The target was a thioesterase superfamily protein from Anaeromyxobacter.

Target sequence: MAFRIRQPVRHPDVDRAGIVYFPRFYDFFHRALEDFFTAEVGIPFWDLGDQLKVALPVVRIETDFEKPLQHGDAVTIQLTTLHIGAHSISIRYDVFRPNEADAAASSTIVLCCIEVPAWKKAPIPPEIRAAFEKHRV

Starting antibody Fv: VH: QVQLVQSGAEVKKPGSSVKVSCKASGYNFADGWMHWVRQAPGQGLEWIGVIKQENEVIAYNQKFKGRATITADKSTSTAYMELSSLRSEDTAVYYCARMDPSYGRKSLLFDVWGQGTLVTVSS VL: QIQLTQSPSSLSASVGDRVTITCSASSSVSYLYWYQQKPGKAPKAWIYKTSNLESGVPSRFSGSGSGTDYTLTISSLQPEDFATYYCQQYLNGGYTFGGGTKVEIK

A model of the two together, with the target as the first chain:
Amino acid sequence: MAFRIRQPVRHPDVDRAGIVYFPRFYDFFHRALEDFFTAEVGIPFWDLGDQLKVALPVVRIETDFEKPLQHGDAVTIQLTTLHIGAHSISIRYDVFRPNEADAAASSTIVLCCIEVPAWKKAPIPPEIRAAFEKHRV
Amino acid sequence: QVQLVQSGAEVKKPGSSVKVSCKASGYNFADGWMHWVRQAPGQGLEWIGVIKQENEVIAYNQKFKGRATITADKSTSTAYMELSSLRSEDTAVYYCARMDPSYGRKSLLFDVWGQGTLVTVSS
Amino acid sequence: QIQLTQSPSSLSASVGDRVTITCSASSSVSYLYWYQQKPGKAPKAWIYKTSNLESGVPSRFSGSGSGTDYTLTISSLQPEDFATYYCQQYLNGGYTFGGGTKVEIK
Repeated sequence: MAFRIRQPVRHPDVDRAGIVYFPRFYDFFHRALEDFFTAEVGIPFWDLGDQLKVALPVVRIETDFEKPLQHGDAVTIQLTTLHIGAHSISIRYDVFRPNEADAAASSTIVLCCIEVPAWKKAPIPPEIRAAFEKHRV
Repeated sequence: QVQLVQSGAEVKKPGSSVKVSCKASGYNFADGWMHWVRQAPGQGLEWIGVIKQENEVIAYNQKFKGRATITADKSTSTAYMELSSLRSEDTAVYYCARMDPSYGRKSLLFDVWGQGTLVTVSS
Repeated sequence: QIQLTQSPSSLSASVGDRVTITCSASSSVSYLYWYQQKPGKAPKAWIYKTSNLESGVPSRFSGSGSGTDYTLTISSLQPEDFATYYCQQYLNGGYTFGGGTKVEIK
């Protein structure tokens, strides 16, 4: 099953044309990821270094923008898991405008698991793997 | 002063539903996470689910999925938990509890609890 | 889902005694949390992240452990410490509580 959040589009999110400034999409995706960790993993994203001695830096992003988002919209951000490797997680984000079935934007973001403080590739901890496997497509 | 004030006790028949409210004050309700926990008489604590009020992230204990519905109204700073198809084993005190807002310093601690709402299910 | 088993389920001790309560997890957890509950009252946050005392918790309380085995210790039991103590964990979104340990004063 997909993980979903509602994301209001606020005045600071829009550009002079009245539509969401494209870097703001990545803030929306990161907020969804943080909430996923709190709700589904049970370890807050900002506490991964302390609890599991890992970090999950982004190593690849591919995004398609199909429709604008406007101030006042409350969009749905859908997170699904495309792939889980030994050291990486490929996450799909789909953005839906209110009452629309087709995505307004879609992004694939790849995270790499790094041991901290050494900054070496590390296996994905079982706690994280288990949560992302539940949302596999 | 942070407070969570819950609705009053309820007596319900089997097969009916109950909706418990939890009104928050003294902090930024909209940015928070609210948990629901129950305790049957003489028994331990059982987690029901959670909502993040700002963006409606919701997670349920699998045991209650399909019967529990957790919602929030940001305009009134009130969280709700509705339990349907009530059975006698649903007789319990139902608590709301906020997740500590310290942004990871206390992790996912339930730092403030409501006073509890007794729900009695009897024929 | 990770099960938490508390031991003992109840105990009686004298004022001044050292009391130790255990919490065992069915698989490894990252942090353990403790709540105190007095009869007719809501639980109170007591110990977070295994060993950190919540504000207002007396220093006679301590928490320790790692992996699957955790303890709450009261170094010198006081009359106000009679209560039921619950451990909690929330890995993989599975928020579970131990069955509780009731501490009674002789």

All structures and binding outcomes described here were computed rather than measured.

As far as predicted binding went, the light-chain replacement L:Leu91→His was highly detrimental. In CDR-L3, L:Leu91 had rested against target residues Ile43 and Glu127 (each chain is numbered sequentially; H: and L: mark the antibody's heavy and light chains, and target residues carry no prefix). The mutant could not be placed reliably on the target, so its contacts were unknown. A polar ring was plausibly a poor substitute for leucine beside the nonpolar Ile43. The starting design remained the parent sequence, the best so far and the basis for the next mutant.

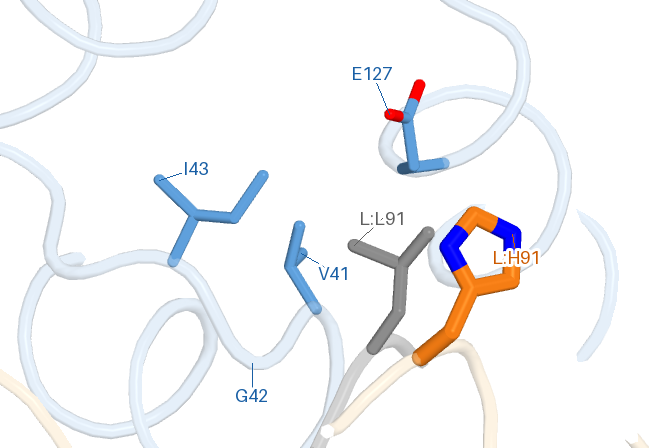
L:Leu91→His near Val41, Gly42, Ile43 and Glu127, with the old side chain gray, the new one orange and target residues blue. Here and below, any dashes link polar atoms that lie close in one sampled model; the description keeps to bonds found in a majority of the models.

Relative to the parent sequence, H:Asn55→Tyr/L:Leu91→Phe made the predicted interaction much weaker. H:Asn55, in CDR-H2, had touched Ile5, hydrogen-bonded to Asp35 and formed a backbone-to-backbone hydrogen bond with Arg6. Aromatic rings may have crowded this site or that of L:Leu91, but there was no dependable model of the complex, and the two effects could not be separated.

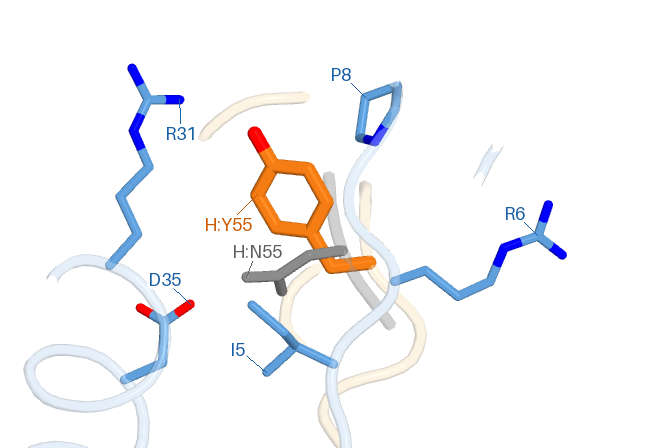
H:Asn55→Tyr laid onto the earlier design's pose, with target Ile5, Arg6, Pro8, Arg31 and Asp35.

The mutant H:Arg105→Ser/H:Leu108→Met showed a gain in computed affinity. Both positions lay in CDR-H3, where residue 105 had no lasting contact with the target before or after. H:Met108 kept the leucine's packing against Gly42 and Pro44 and also reached Thr38, which H:Met99 ceased to touch. The longer, flexible methionine offered a likely explanation, although removal of the arginine's charge could have contributed. Both replacements entered the parent sequence.

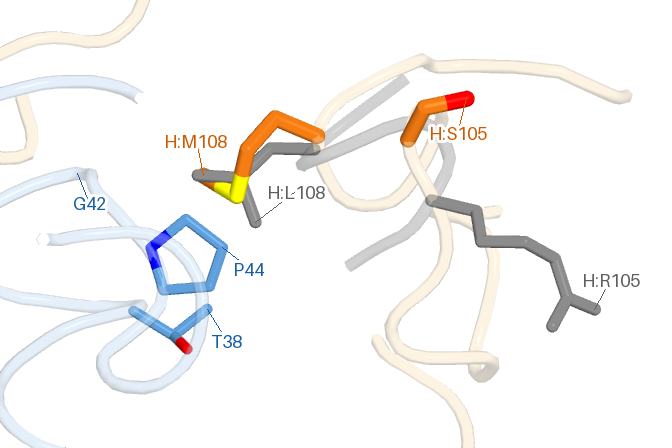
H:Arg105→Ser/H:Leu108→Met, with target Thr38, Gly42 and Pro44.

The predicted change in binding for H:Lys52→Leu was a decrease. This CDR-H2 lysine had lain against Asp35 and formed a salt bridge with it. Leucine, shorter and uncharged, only grazed the aspartate, and H:Tyr103 also lost contact with Trp46. The target's carboxylate evidently favored a positive partner, and the lysine was kept.

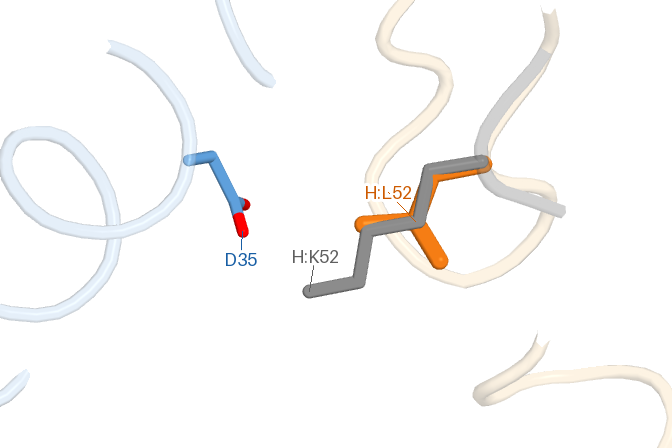
H:Lys52→Leu beside target Asp35.

With L:Gly93→Ile, modelled binding suffered greatly. The backbone of this CDR-L3 glycine had hydrogen-bonded to that of Glu40, whereas isoleucine merely brushed Glu40, Val41 and Gly42. The adjacent backbone bond from L:Asn92 to Val41 disappeared too, as did the contact of H:Val57 with Asp35. A branched side chain probably kept the two backbones from approaching closely, and new contacts between L:Ser30 and Gln51 did not compensate.

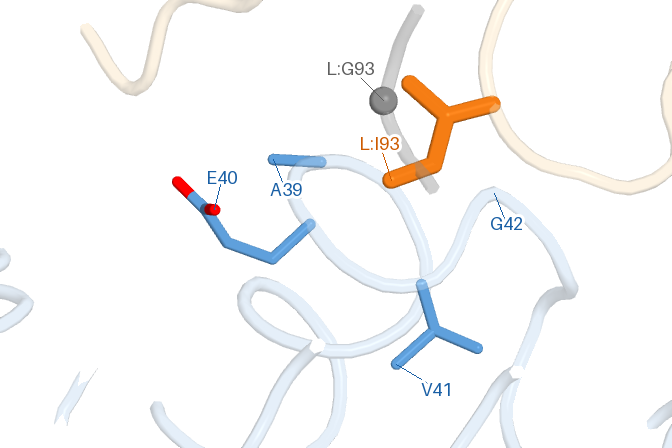
L:Gly93→Ile alongside target residues Ala39 to Gly42.

In terms of expected binding, L:Tyr31→Asp was detrimental. The CDR-L1 tyrosine had hydrogen-bonded to Asp50 and leaned on Gln51. Aspartate retained only a marginal contact with Gln51, and the salt bridge between L:Lys49 and Asp50 was lost, although H:Asn55 gained packing against Arg6. A short, negative side chain seemed ill suited to a helix that already carried Asp47 and Asp50.

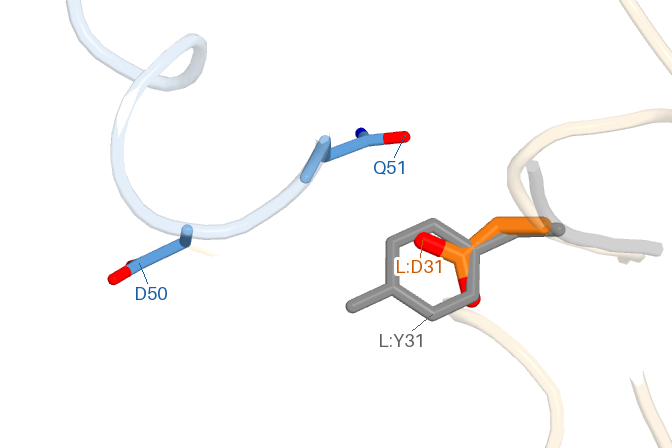
L:Tyr31→Asp, with target Asp50 and Gln51.

Compared with the parent sequence, H:Ser107→Met/H:Met108→Gln made the computed interaction far weaker. Both original CDR-H3 residues had contacted Pro44, with H:Met108 also covering Thr38 and Gly42. No trustworthy binding arrangement emerged for the mutant. Added bulk at 107, a polar amide at the packing position 108, or both could have been responsible.

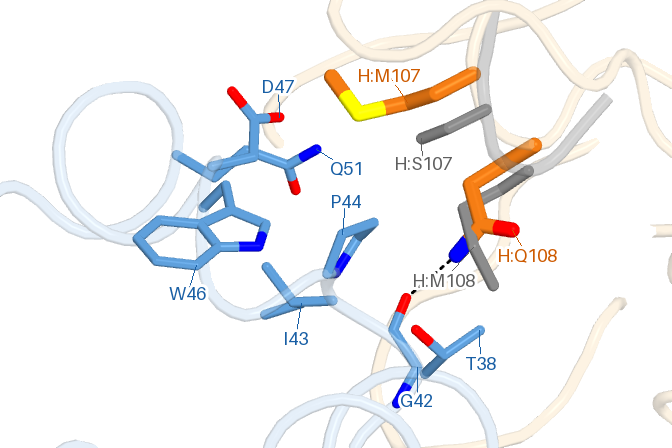
H:Ser107→Met/H:Met108→Gln, with target residues including Thr38, Gly42, Pro44, Asp47 and Gln51.

Assessed against the target, H:Met108→Ser gave a loss in predicted affinity. Serine no longer reached Thr38 and scarcely met Gly42 and Pro44. Contacts appeared elsewhere, between H:Ala59 and Ala39, H:Met99 and Thr38, and H:Ser107 and Asp47, while H:Asn55 lost its backbone bond to Arg6. This single replacement suggested that position 108 needed enough nonpolar length to cover its patch, and methionine stayed.

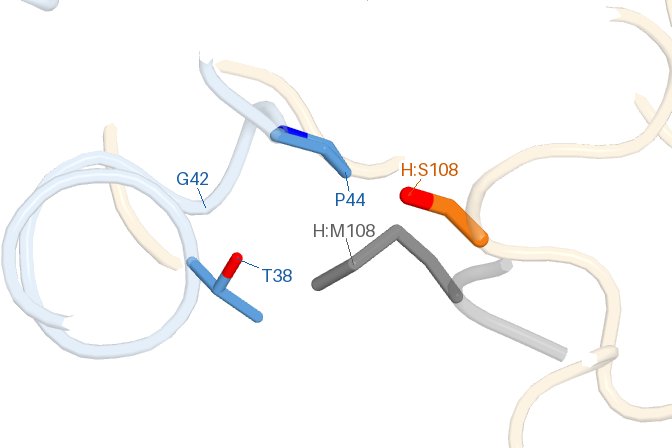
H:Met108→Ser, with target Thr38, Gly42 and Pro44.

For L:Leu91→Tyr/L:Gly93→Glu, the computed change in binding was a decrease. Tyrosine still met Glu127 but not Ile43, and glutamate gave up the glycine's backbone bond to Glu40 without finding a stable partner, perhaps repelled by that acidic residue. Elsewhere, L:Lys49 lost its salt bridge to Asp50 and H:Asn55 gained contact with Arg6. The contacts did not explain why this pair cost less than either L:Leu91→His or L:Gly93→Ile, but size alone could not account for the preferences of CDR-L3.

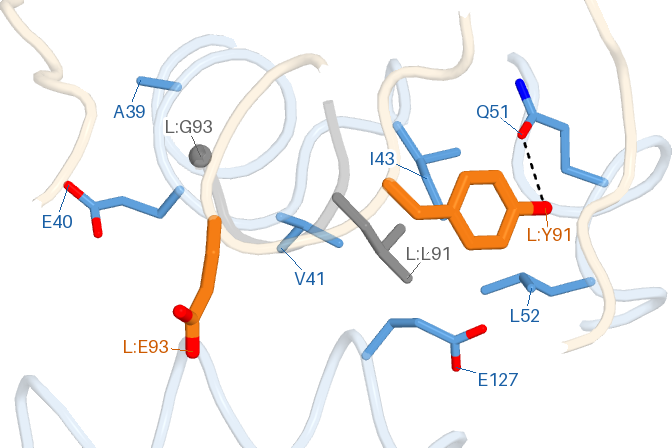
L:Leu91→Tyr/L:Gly93→Glu, with target residues including Glu40, Val41, Ile43 and Glu127.

In the case of H:Met108→Phe/L:Leu91→Phe, predicted binding suffered severely. The two aliphatic side chains had together covered Gly42, Ile43 and Pro44 of one target loop, along with Thr38 and Glu127. Rigid rings may have fitted this surface less readily, but the mutant's position on the target was too uncertain to show it, and neither replacement could be blamed individually.

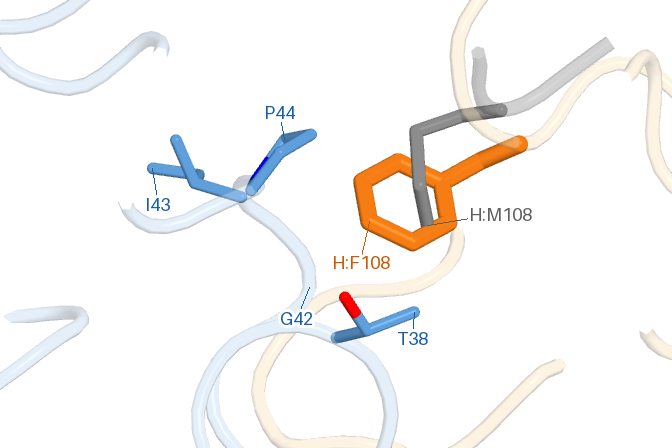
H:Met108→Phe, with target Thr38, Gly42, Ile43 and Pro44.

As far as modelled binding went, H:Val57→Asn was strongly detrimental. In CDR-H2, valine had nestled against Phe3, Ile5 and Asp35. Asparagine kept the Ile5 contact and hydrogen-bonded to Asp35 and the Arg6 backbone, but left Phe3. The backbone bond of H:Asn55 to Arg6 and the packing of H:Tyr103 against Trp46 also vanished, while H:Pro101 and L:Tyr95 picked up contacts with Thr38. The new hydrogen bonds apparently did not repay the loss of hydrophobic packing and backbone pairing.

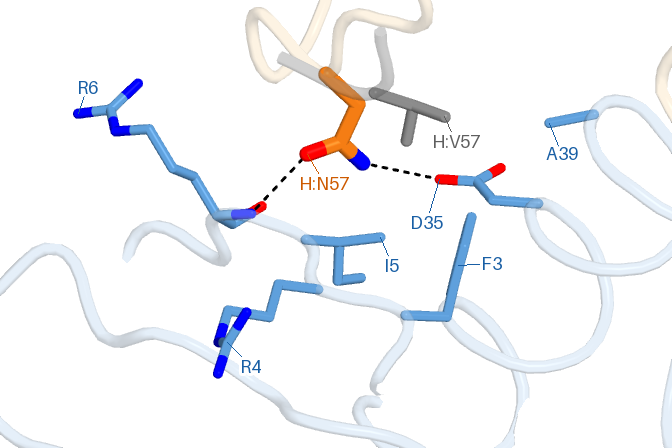
H:Val57→Asn, with target residues including Phe3, Ile5, Arg6 and Asp35.

Relative to the parent sequence, H:Pro101→Val made the predicted interaction much stronger. The CDR-H3 proline had made no consistent contact, whereas valine packed against Thr38 and Pro44 and hydrogen-bonded through its backbone to Trp46. Proline restricts the main chain and lacks an amide hydrogen, so replacing it may have let the loop settle onto the target. The gain came despite the loss of hydrogen bonds from L:Tyr31 to Asp50 and from L:Gly93 to Glu40. H:Val101 joined the parent sequence.

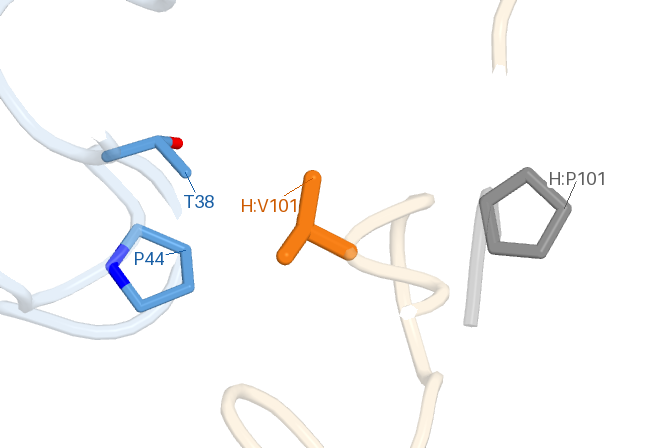
H:Pro101→Val, with the old binder laid onto the new pose beside target Thr38 and Pro44.

The mutant H:Trp33→Gln/L:Lys49→Tyr showed a large loss in computed affinity. H:Trp33 in CDR-H1 had spanned Asp35, Thr38 and Ala39 on a target helix, and L:Lys49 in CDR-L2 had formed a salt bridge with Asp47. The mutant yielded no convincing complex. Since a broad aromatic surface and a charge pair were removed together, their shares of the loss remained unknown.

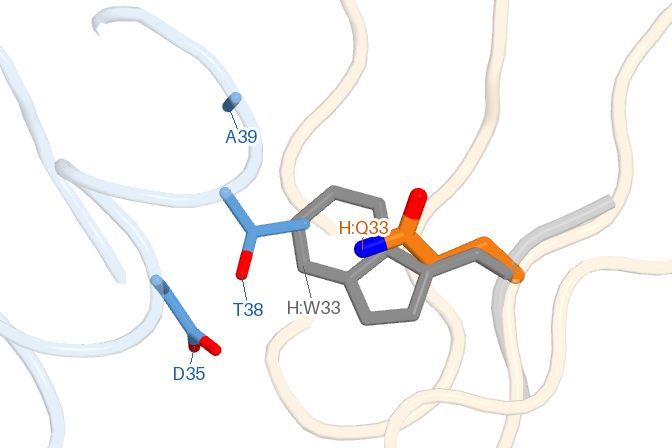
H:Trp33→Gln laid onto the earlier design's pose, with target Asp35, Thr38 and Ala39.

The expected change in binding for H:Asn55→Trp was a steep decrease. Tryptophan spread over Arg6, Gln7 and Pro8 and still made one hydrogen bond to the Arg6 backbone, but the asparagine's backbone-to-backbone bond and its contact with Ile5 were gone. H:Glu56 also parted from Arg6, H:Val57 from Asp35 and H:Ser107 from Gln51. The large ring probably made its own contacts at the price of displacing CDR-H2 from the target strand.

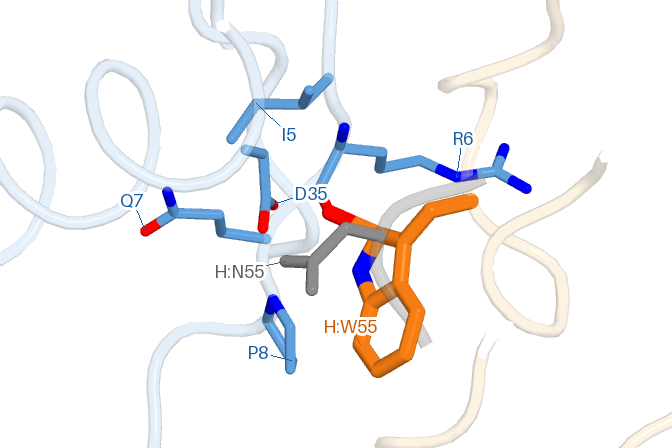
H:Asn55→Trp, with target residues Ile5 to Pro8 and Asp35.

With H:Tyr103→Arg/L:Tyr31→Leu, computed binding suffered. H:Tyr103 in CDR-H3 had lain against Trp46, which arginine hardly touched, while leucine preserved the contact of L:Tyr31 with Gln51. A hydrogen bond from H:Ser107 to Gln51 was lost, and one from L:Ser30 to Glu127 appeared. Reduced aromatic packing was a reasonable explanation, although the arginine was not tested alone.

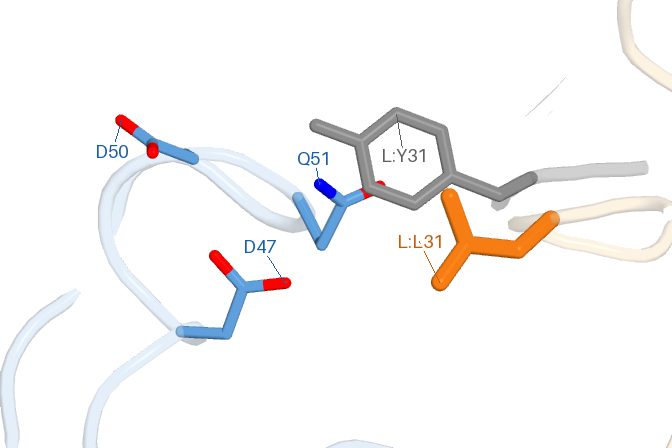
L:Tyr31→Leu, with target Asp47, Asp50 and Gln51.

In terms of predicted binding, L:Tyr95→Ala was beneficial. In the parent sequence this CDR-L3 tyrosine only skimmed Thr38, and alanine made no persistent contact. Nearby, however, L:Tyr90 gained a hydrogen bond to the Ala39 backbone and L:Gly93 recovered its backbone bond to Glu40, while L:Asn92 lost a bond to the Glu127 backbone. Removing a bulky, little-used ring may have allowed the rest of the loop to sit better. The alanine was carried forward.

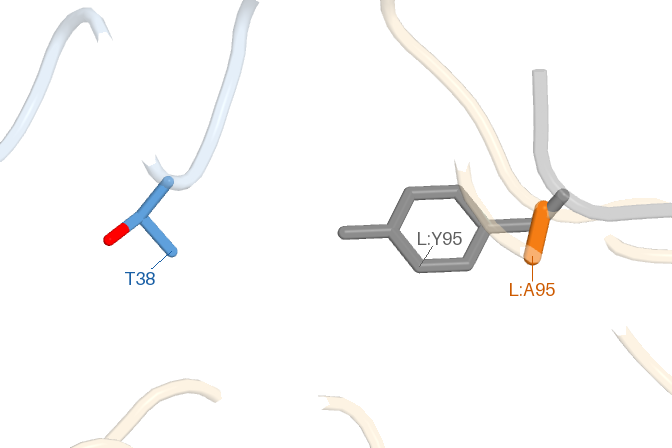
L:Tyr95→Ala beside target Thr38.

Compared with this parent sequence, L:Tyr90→Trp made the modelled interaction weaker. The CDR-L3 tyrosine had packed against Ala39 and Gly42 and hydrogen-bonded to the Ala39 backbone. Tryptophan kept the Gly42 contact but bonded to the Thr38 backbone instead, losing both interactions with Ala39. The smaller ring and its hydroxyl seemed better matched to this end of the helix, and tyrosine was retained.

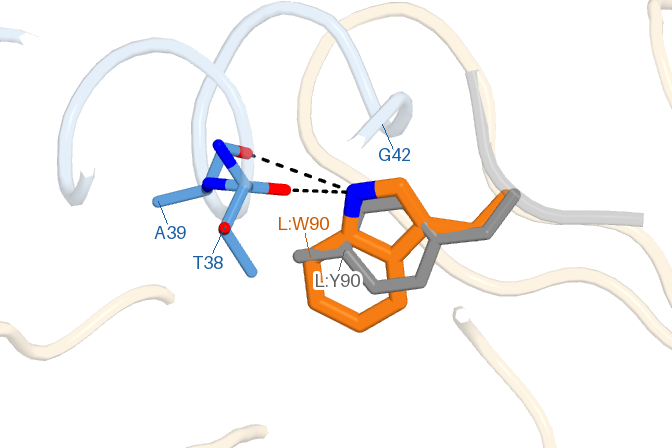
L:Tyr90→Trp, with target Thr38, Ala39 and Gly42.

The best design of the series carried H:Pro101→Val/H:Arg105→Ser/H:Leu108→Met/L:Tyr95→Ala. It ranked far above the start in predicted binding, and its interface was modelled with confidence.

Final sequence: VH: QVQLVQSGAEVKKPGSSVKVSCKASGYNFADGWMHWVRQAPGQGLEWIGVIKQENEVIAYNQKFKGRATITADKSTSTAYMELSSLRSEDTAVYYCARMDVSYGSKSMLFDVWGQGTLVTVSS VL: QIQLTQSPSSLSASVGDRVTITCSASSSVSYLYWYQQKPGKAPKAWIYKTSNLESGVPSRFSGSGSGTDYTLTISSLQPEDFATYYCQQYLNGGATFGGGTKVEIK

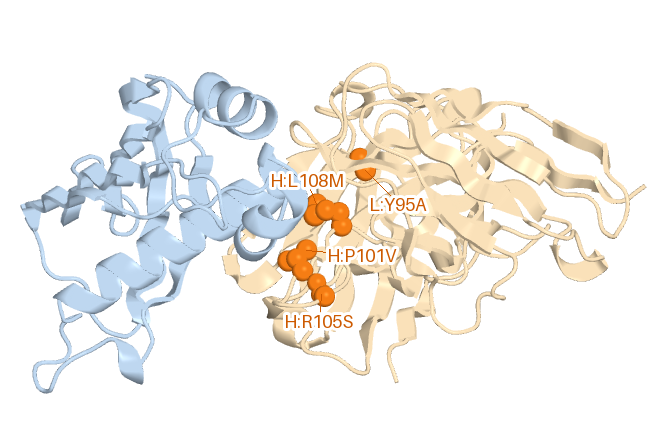
The whole final complex, with the target pale blue, the binder pale orange and the side chains that differ from the start as orange spheres.

Taken together, the predictions favored aliphatic side chains over the target surface from Thr38 to Pro44. H:Val101 gave the clearest gain, and H:Met108 and L:Leu91 covered the adjoining loop. Mutants with polar or aromatic residues at those two positions all ranked lower, although most also carried a second replacement. Around this patch, the favored design placed aromatic rings at H:Trp33, H:Tyr103, L:Tyr31 and L:Tyr90, with the evidence for the first two coming only from double mutants.

Along the target strand from Phe3 to Arg6, the predictions favored a compact H:Asn55 that allowed backbone pairing and a nonpolar H:Val57. The acidic Asp35 and Asp47 were met by positive charges, H:Lys52 and, on less direct evidence, L:Lys49. In CDR-L3, small residues at L:Gly93 and L:Ala95 appeared to suit backbone hydrogen bonding to Glu40 and Val41. The changes to avoid, by these computations, were proline at H:101, bulk at H:55 or L:93, tryptophan at L:90, a negative charge at L:31, loss of the charge at H:52, and the exchange of hydrophobic packing for hydrogen bonds at H:57.